# Side-chain changes in a minibinder for an Acinetobacter GGDEF domain-containing protein

Target, a GGDEF domain-containing protein from Acinetobacter: MSHQARHDGLTQLPNREYFHQMLAQSFAQGTQDSIALLFIDNDNFKEINDRHGHAAGDAVLLEMAKRLRQALNQHDFVSRLGGDEFAIIVKNIEDHHDLIRISENLLHCCRQPLIFNHHPIYFSFSIGIALAQSASSPEMLINNADMAMYKAKQLAQHWYIFAEHGRMAKG

Starting minibinder: NELREVISEVSAFARILRRRGGGGDEDVRKVVRDFVPSSFRRFRRYSDRDGDNDEDFDEYASAIFDLQRAFDSQ

This is the structural model for those sequences.
């Protein structure tokens, strides 16, 4: 498959199709036990577009792509799924403390504003997190991360980790 | 209510998988793969419309976890 067919036209990050292929590969190879899926969603992207125009929105997406890649290890997989949504496959996760550290580092990388047309643009994002070892398939892992993102947004938190809390709470 | 119906459906599916098995069956894998995202879209739709409490989300999440375990244990 060509580079254009597997990469996002704006950011040149892997696209949605490439993300799904990479995630499925990890499960097929049995390497999923130490990976986590992070969904990243910009908190104020529509407001940025409305206030500063679509060129500013594109600049924010480009800057997010740059900062996310800089904050992660070379073996971590960063992708843009479309709109203001990014997905990251983080490898070699040993425990939840690793995920918290990575998530806080990612949030920290966005503290500095983007300077666009001599104006600062502030942006932030929410992170939904799920561990692959808790999921039976790539589709389940995606759903778990999506559930985590929903909860992070509902609680107005910067990140949320999908956990076995319901089982422990009920059991 | 409709949130509890979604939760009940997920739990019922987990019970069926525990009885029948099917983690290796391609038809069963396809059904589970389609059902899980669909159930969350329904949960989210009803929650956005009617509101939910933390207990409803926790019960739904627990039911999904049980479904995944039932699928894996086959």
């Amino acid at each position: 498959m060509s580079h254009q067919a597997r990469h996002d036209g704006l950011t040149q990050l892997p696209n949605r199709e490439y993300f799904h292929q990479m995630l499925a590969q990890s499960f097929a190879q049995g390497t999923q036990d130490s990976i986590a899926l992070l969904f990243i969603d910009n908190d104020n992207f529509k407001e940025i577009n409305d206030r500063h125009g679509h060129a500013a929105g594109d600049a924010v997406l480009l800057e997010m792509a740059k900062r996310l890649r800089q904050a992660l290890n070379q073996h971590d997989f960063v992708s843009r799924l479309g709109g203001d949504e990014f997905a990251i496959i983080v490898k070699n996760i040993e425990d939840h403390h690793d995920l918290i550290r990575i998530s806080e580092n990612l949030l920290h990388c966005c503290r500095q504003p983007l300077i666009f047309n001599h104006h600062p643009i502030y942006f932030s994002f929410s992170i939904g997190i799920a561990l692959a070892q808790s999921a039976s398939s790539p589709e389940m892992l995606i759903n778990n991360a999506d559930m985590a993102m929903y909860k992070a947004k509902q609680l107005a938190q910067h990140w949320y980790i999908f956990a076995e809390h319901g089982r422990m709470a009920k059991g | 209510n409709e949130l509890r119906e979604v939760i009940s459906e997920v739990s019922a599916f987990a019970r069926i998988l525990r009885r029948r098995g099917g983690g290796g069956d391609e038809d069963v894998r396809k059904v589970v793969r389609d059902f899980v995202p669909s159930s969350f879209r329904r949960f989210r739709r009803y929650s956005d419309r009617d509101g939910d409490n933390d207990e409803d989300f926790d019960e739904y999440a627990s039911a999904i976890f049980d479904l995944q375990r039932a699928f894996d244990s086959q």

All structures and binding effects described here were predicted by computation, and none was measured.

1. The change D72→L, in the binder's third helix, left predicted affinity about the same. Leucine lay against target S136, as aspartate had, suggesting that this contact depended little on charge. The starting sequence remained the working design.

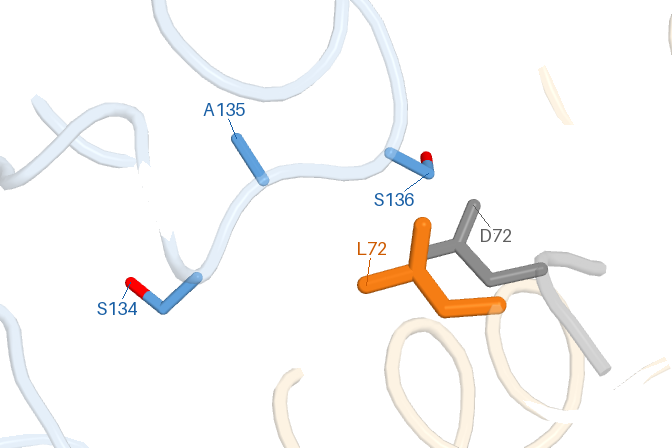
Binder change D72→L is shown near target S134, A135 and S136, with the old side chain gray, the new one orange and target residues blue. Dashes in these pictures mark polar contacts in a single prediction; the description keeps to bonds found in a majority of the models.

2. F57→L/I64→P/Q68→T, all in the third helix, was predicted to weaken binding. F57 had covered target M147, Y150 and K151, I64 had touched M147, and Q68 had met M140 and hydrogen-bonded to N144. The variant could not be placed reliably on the target. Smaller side chains and a helix-disrupting proline were plausible causes, but their effects could not be separated.

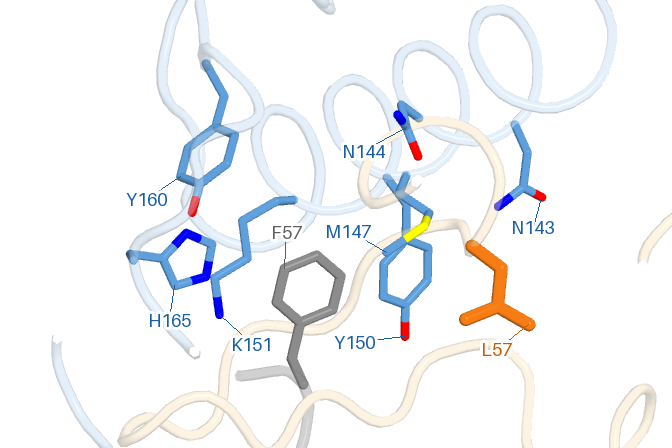
F57→L is shown near target M147, Y150 and K151, with the variant laid onto the earlier design's pose.

3. With R44→E, in the second helix, predicted affinity fell. Arginine had formed a salt bridge with target D146 and rested against Y150. No dependable binding geometry emerged for the variant, but placing one carboxylate near another probably turned attraction into repulsion.

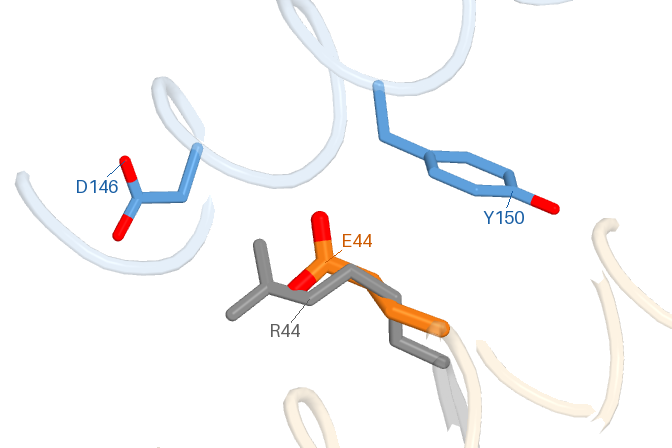
R44→E is shown with target D146 and Y150.

4. R44→L/D52→N/F65→N was disfavored by the calculation. Leucine could not reproduce the salt bridge to target D146. The other changes altered a loop residue that had hydrogen-bonded to target Q154 and removed a third-helix ring beside target E164. The variant's placement was uncertain, so its new contacts were unknown.

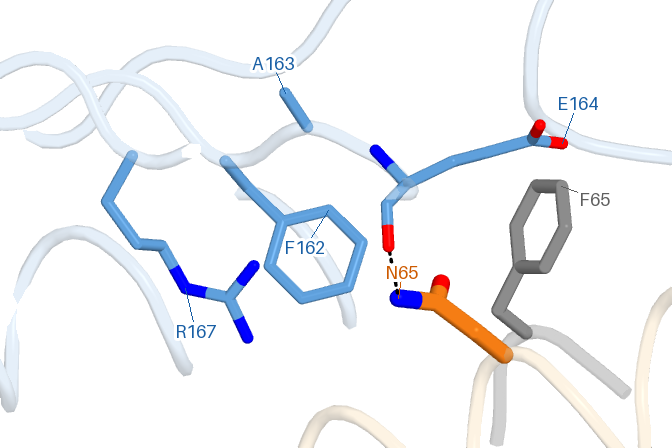
F65→N is shown near target F162, A163, E164 and R167.

5. D52→F, in the loop between the second and third helices, was predicted to strengthen binding greatly. Phenylalanine gave up the hydrogen bond to target Q154 but spread across Y150, K151, Q154 and L155. Even the polar members of this patch have nonpolar carbons, and burying them probably explained the gain. Elsewhere, binder F65 reached target F162 and binder R69 paired with target E164. This variant became the working design.

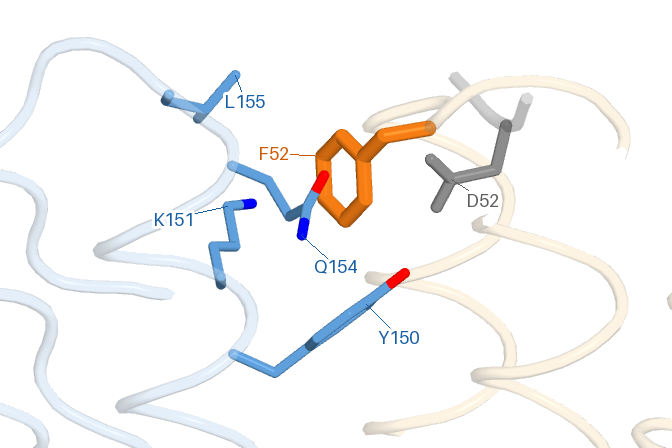
D52→F is shown against target Y150, K151, Q154 and L155, with the old binder laid onto the new pose.

6. R44→K/F52→T was predicted to bind far worse. Lysine kept the contact with target Y150 and made a salt bridge to D146, which arginine lacked in the current model. Threonine, however, had no stable hold on the target, and binder S47 and F57 lost packing against Y150. Uncovering the loop's patch seemed the likelier cause, although neither change was tested alone.

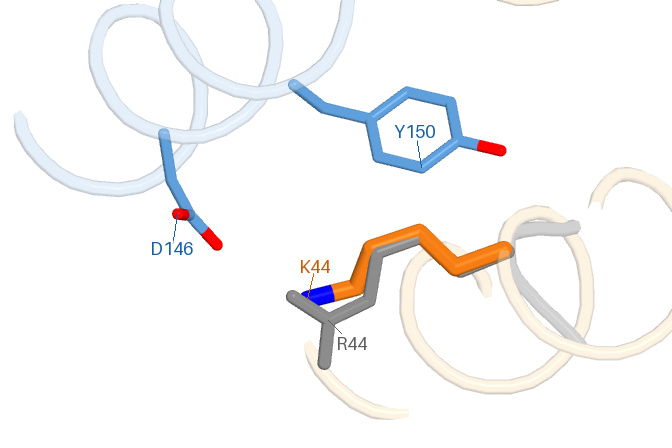
R44→K is shown beside target D146 and Y150.

7. Predicted affinity fell sharply with F40→W/F57→I/D72→M. In the second helix, tryptophan retained target M147 and Y150, reached N143 and hydrogen-bonded to D146. Isoleucine kept only K151 of the target residues that F57 had touched, losing M147, Y150 and Y160, while methionine stayed against S136. Binder F52 also lost target K151, and the R69 salt bridge disappeared. The missing ring at position 57 may have outweighed anything tryptophan added.

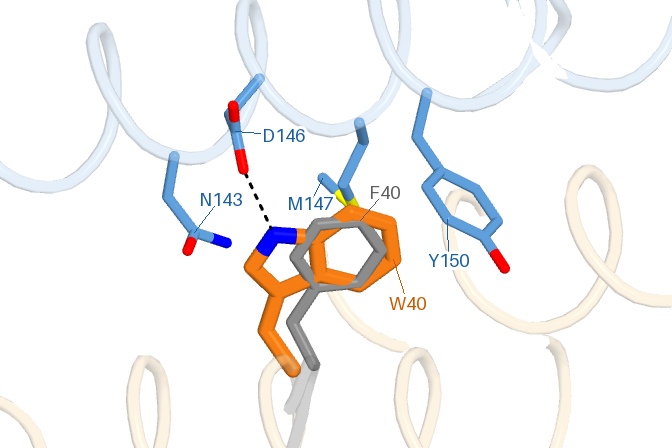
F40→W is shown among target N143, D146, M147 and Y150.

8. V36→A, in the second helix, made little difference to predicted binding. Alanine still touched target M140 but no longer reached N143, so valine's extra methyl groups appeared dispensable. The working design kept valine.

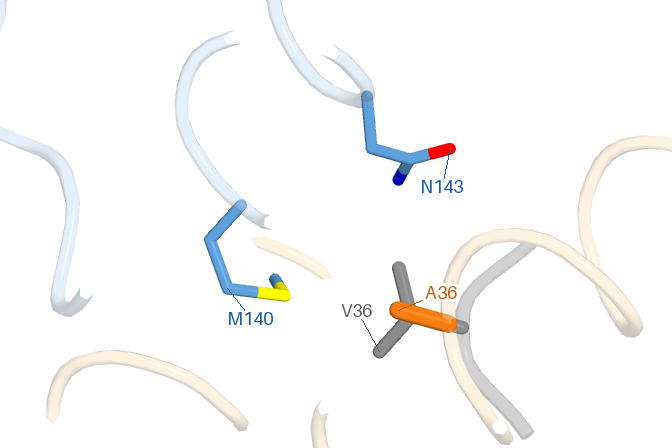
V36→A is shown with target M140 and N143.

9. F52→Y/F65→W/D72→N was neither favored nor disfavored by the calculation. Tyrosine preserved the contacts with target Y150, Q154 and L155, though not K151. Tryptophan extended to target A163 and H165, and asparagine remained against S136. Binder F57 and A61 meanwhile lost target Y160 and F162, respectively, so gains and losses may have cancelled. The variant was not kept.

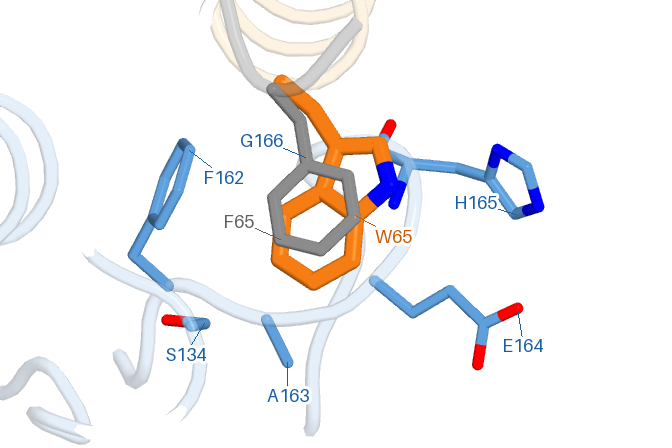
F65→W is shown near target S134, F162, A163, E164 and H165.

10. F52→L was predicted to impair binding severely. Leucine reached target K151 and Q154 but neither Y150 nor L155, and binder F57 also lost Y150. In this design, hydrophobicity alone was evidently insufficient, and the breadth of a flat ring probably mattered.

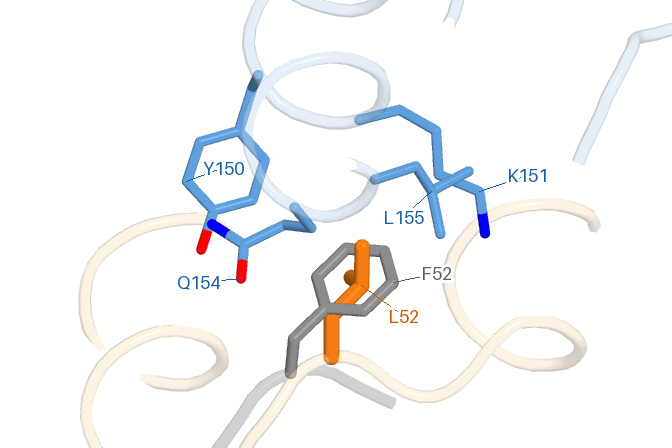
F52→L is shown against target Y150, K151, Q154 and L155.

11. Predicted affinity rose with R33→V/P37→F, both in the second helix. Valine maintained contact with target E139. Proline had only grazed target N143, whereas phenylalanine lay against both E139 and N143, and binder R29 gained a salt bridge to E139. Better surface coverage and removal of a proline from the helix could both have helped. The pair entered the working design.

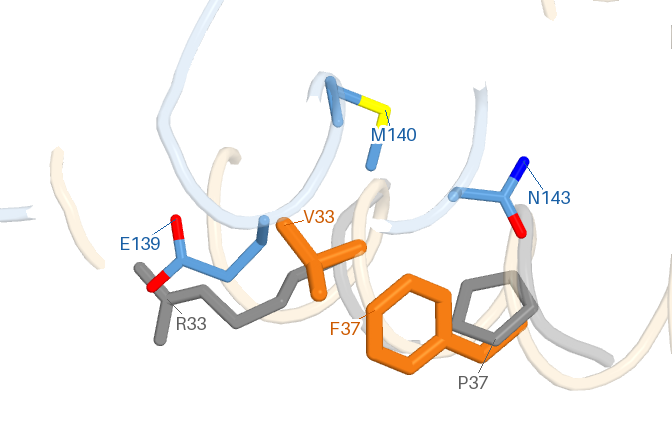
R33→V and P37→F are shown with target E139, M140 and N143.

12. F37→W/I64→L was predicted to bind worse. Tryptophan kept both of phenylalanine's partners and added a hydrogen bond to the backbone of target E139, while leucine still touched target M147. Binder Q68, however, lost its hydrogen bond to target N144. With gains as well as losses, the contacts gave no clear explanation.

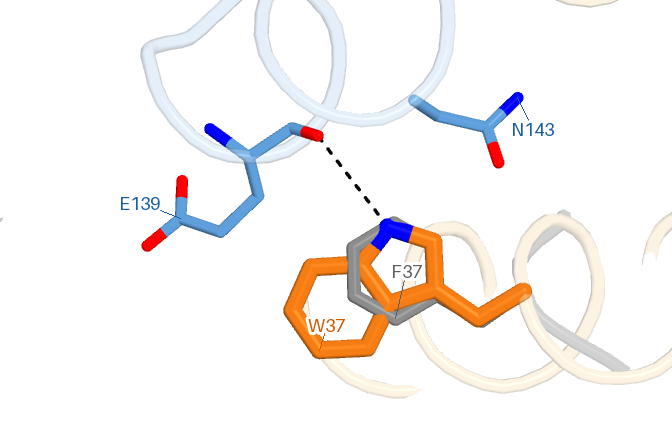
F37→W is shown beside target E139 and N143.

13. The calculation disfavored V33→R/D48→E, both in the second helix. The restored arginine touched target E139 and M140 without forming a salt bridge. Glutamate leaned against target Y150 but lost aspartate's hydrogen bond to it, and binder S47 lost packing there too. The longer acid may have fitted this tyrosine poorly, though arginine could have shared the cost.

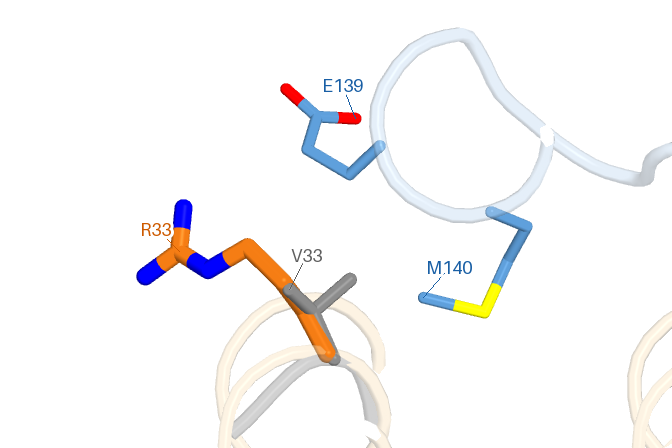
V33→R is shown with target E139 and M140.

14. F52→A/Q68→D left predicted binding essentially unchanged and was not adopted. Alanine abandoned the ring's contacts with target Y150, K151 and Q154. Aspartate kept the hydrogen bond to the backbone of target S136 and traded the one to N144 for another to S136. Given the earlier cost of replacing F52, this result was surprising. Aspartate or the improved second helix may have compensated, but the contacts did not settle it.

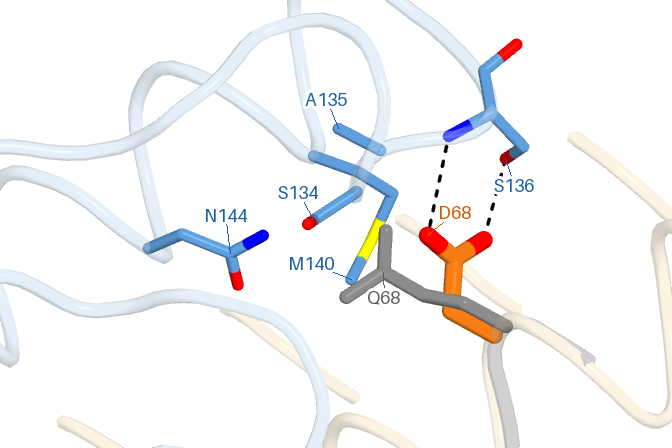
Q68→D is shown near target S136, M140 and N144.

15. V36→A/D54→E/F65→A was predicted to improve binding. In the third helix, glutamate kept the salt bridge to target K151, added one to K170 and touched L155. A65 retained target F162 but lost E164, and A36 retained M140 but lost N143. Binder R29, Q68 and D72 gained packing around target S136 and S137. Since V36→A had earlier been neutral, glutamate's longer reach or reduced bulk at position 65 was the likelier benefit. All three changes joined the working design.

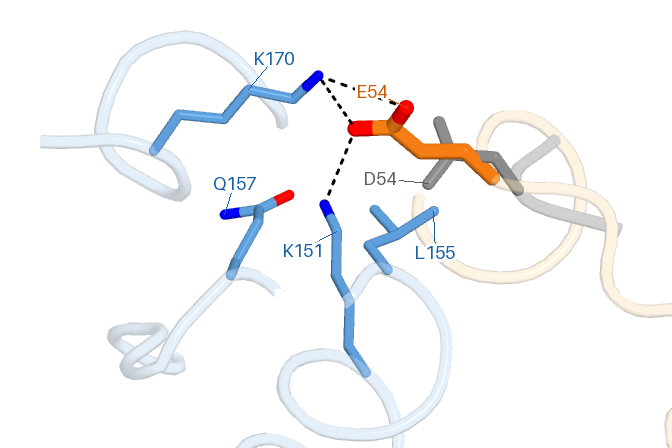
D54→E is shown with target K151, L155, Q157 and K170.

16. E54→F/I64→N was predicted to weaken binding greatly. Phenylalanine still touched target K151 and L155 but could not form either salt bridge. Asparagine put a polar amide against target M147 and lost F162. The binder shifted, giving up packing at target S136 and S137. Both changes plausibly mismatched their surroundings, one removing charge beside lysines and the other adding polarity to a hydrophobic surface.

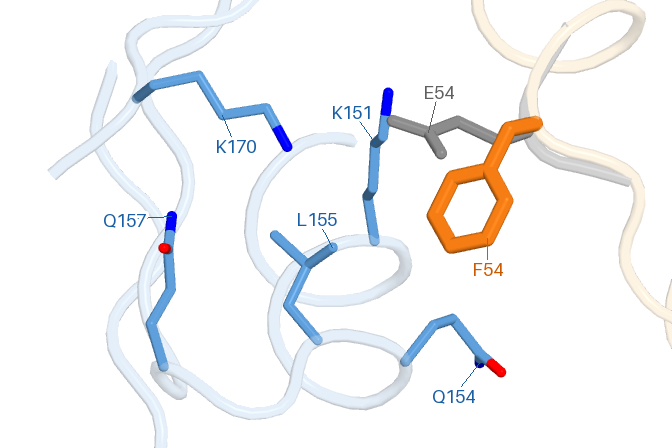
E54→F is shown near target K151, L155 and K170.

17. With V32→M/A36→Q/D48→Y, all in the second helix, predicted affinity fell. Methionine made fuller contact with target M140 than valine had, but glutamine only skimmed M140 and N143, and binder V33 lost M140. Tyrosine found no lasting partner, and the hydrogen bonds from binder positions 47 and 48 to target Y150 both vanished. Those losses or a poor fit at position 36 could have been responsible.

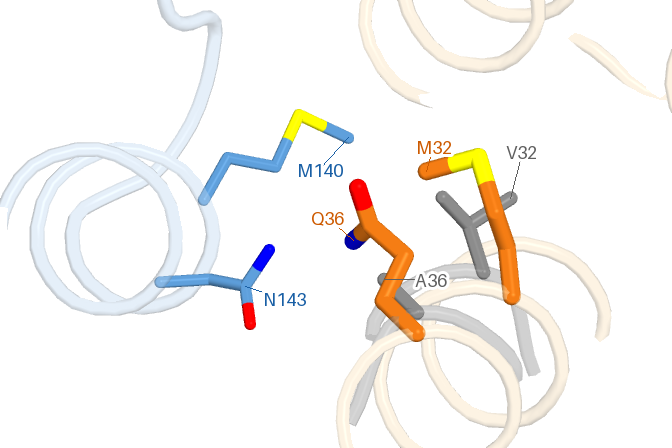
A36→Q and V32→M are shown with target M140 and N143.

18. V32→L had no appreciable effect on predicted affinity. Leucine settled against target M140, which valine had scarcely reached, but the added contact brought no evident benefit. Valine was retained.

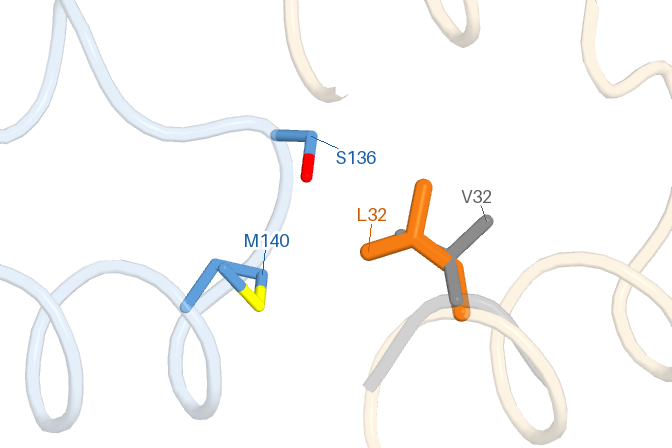
V32→L is shown near target S136 and M140.

The best design overall was variant 15, which carried R33→V/V36→A/P37→F/D52→F/D54→E/F65→A. It was predicted to bind far better than the starting design, and its interface was modelled with confidence.

Final minibinder: NELREVISEVSAFARILRRRGGGGDEDVRKVVVDFAFSSFRRFRRYSDRDGFNEEDFDEYASAIADLQRAFDSQ

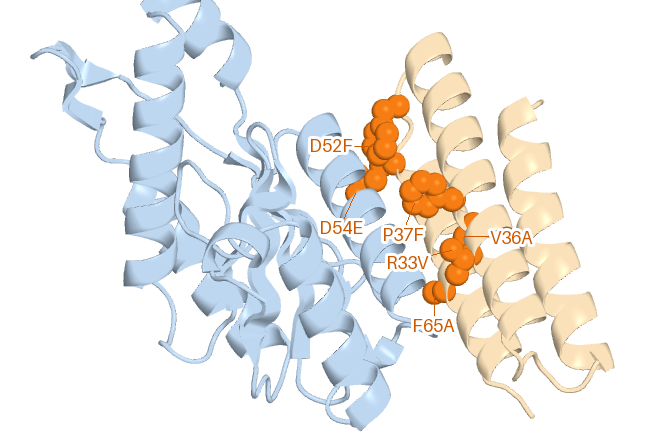
The final complex is shown with the target pale blue, the binder pale orange and side chains that differ from the start as orange spheres.

The predictions favored a nonpolar core over target M147 and Y150, supplied by binder F40, F57, Y60 and I64. They also favored an aromatic ring at binder position 52 spanning target Y150, K151, Q154 and L155, although one combined variant tolerated its loss. Along target E139, M140 and N143, the preferred set was binder V33, a small residue at 36 and F37.

Around this core, the favored design matched charges: binder R44 with target D146, R29 with E139, E54 with K151 and K170, and D58 with K151. Short polar side chains at binder positions 47 and 48 hydrogen-bonded to target Y150, while Q68 bonded to S136 and N144. Binder positions 32, 65 and 72 appeared more permissive.

The calculations argued most directly against glutamate at binder position 44 and leucine at 52. Evidence from combined changes also cautioned against shrinking F57, placing proline or a polar residue at 64, enlarging D48 and removing the charge at 54.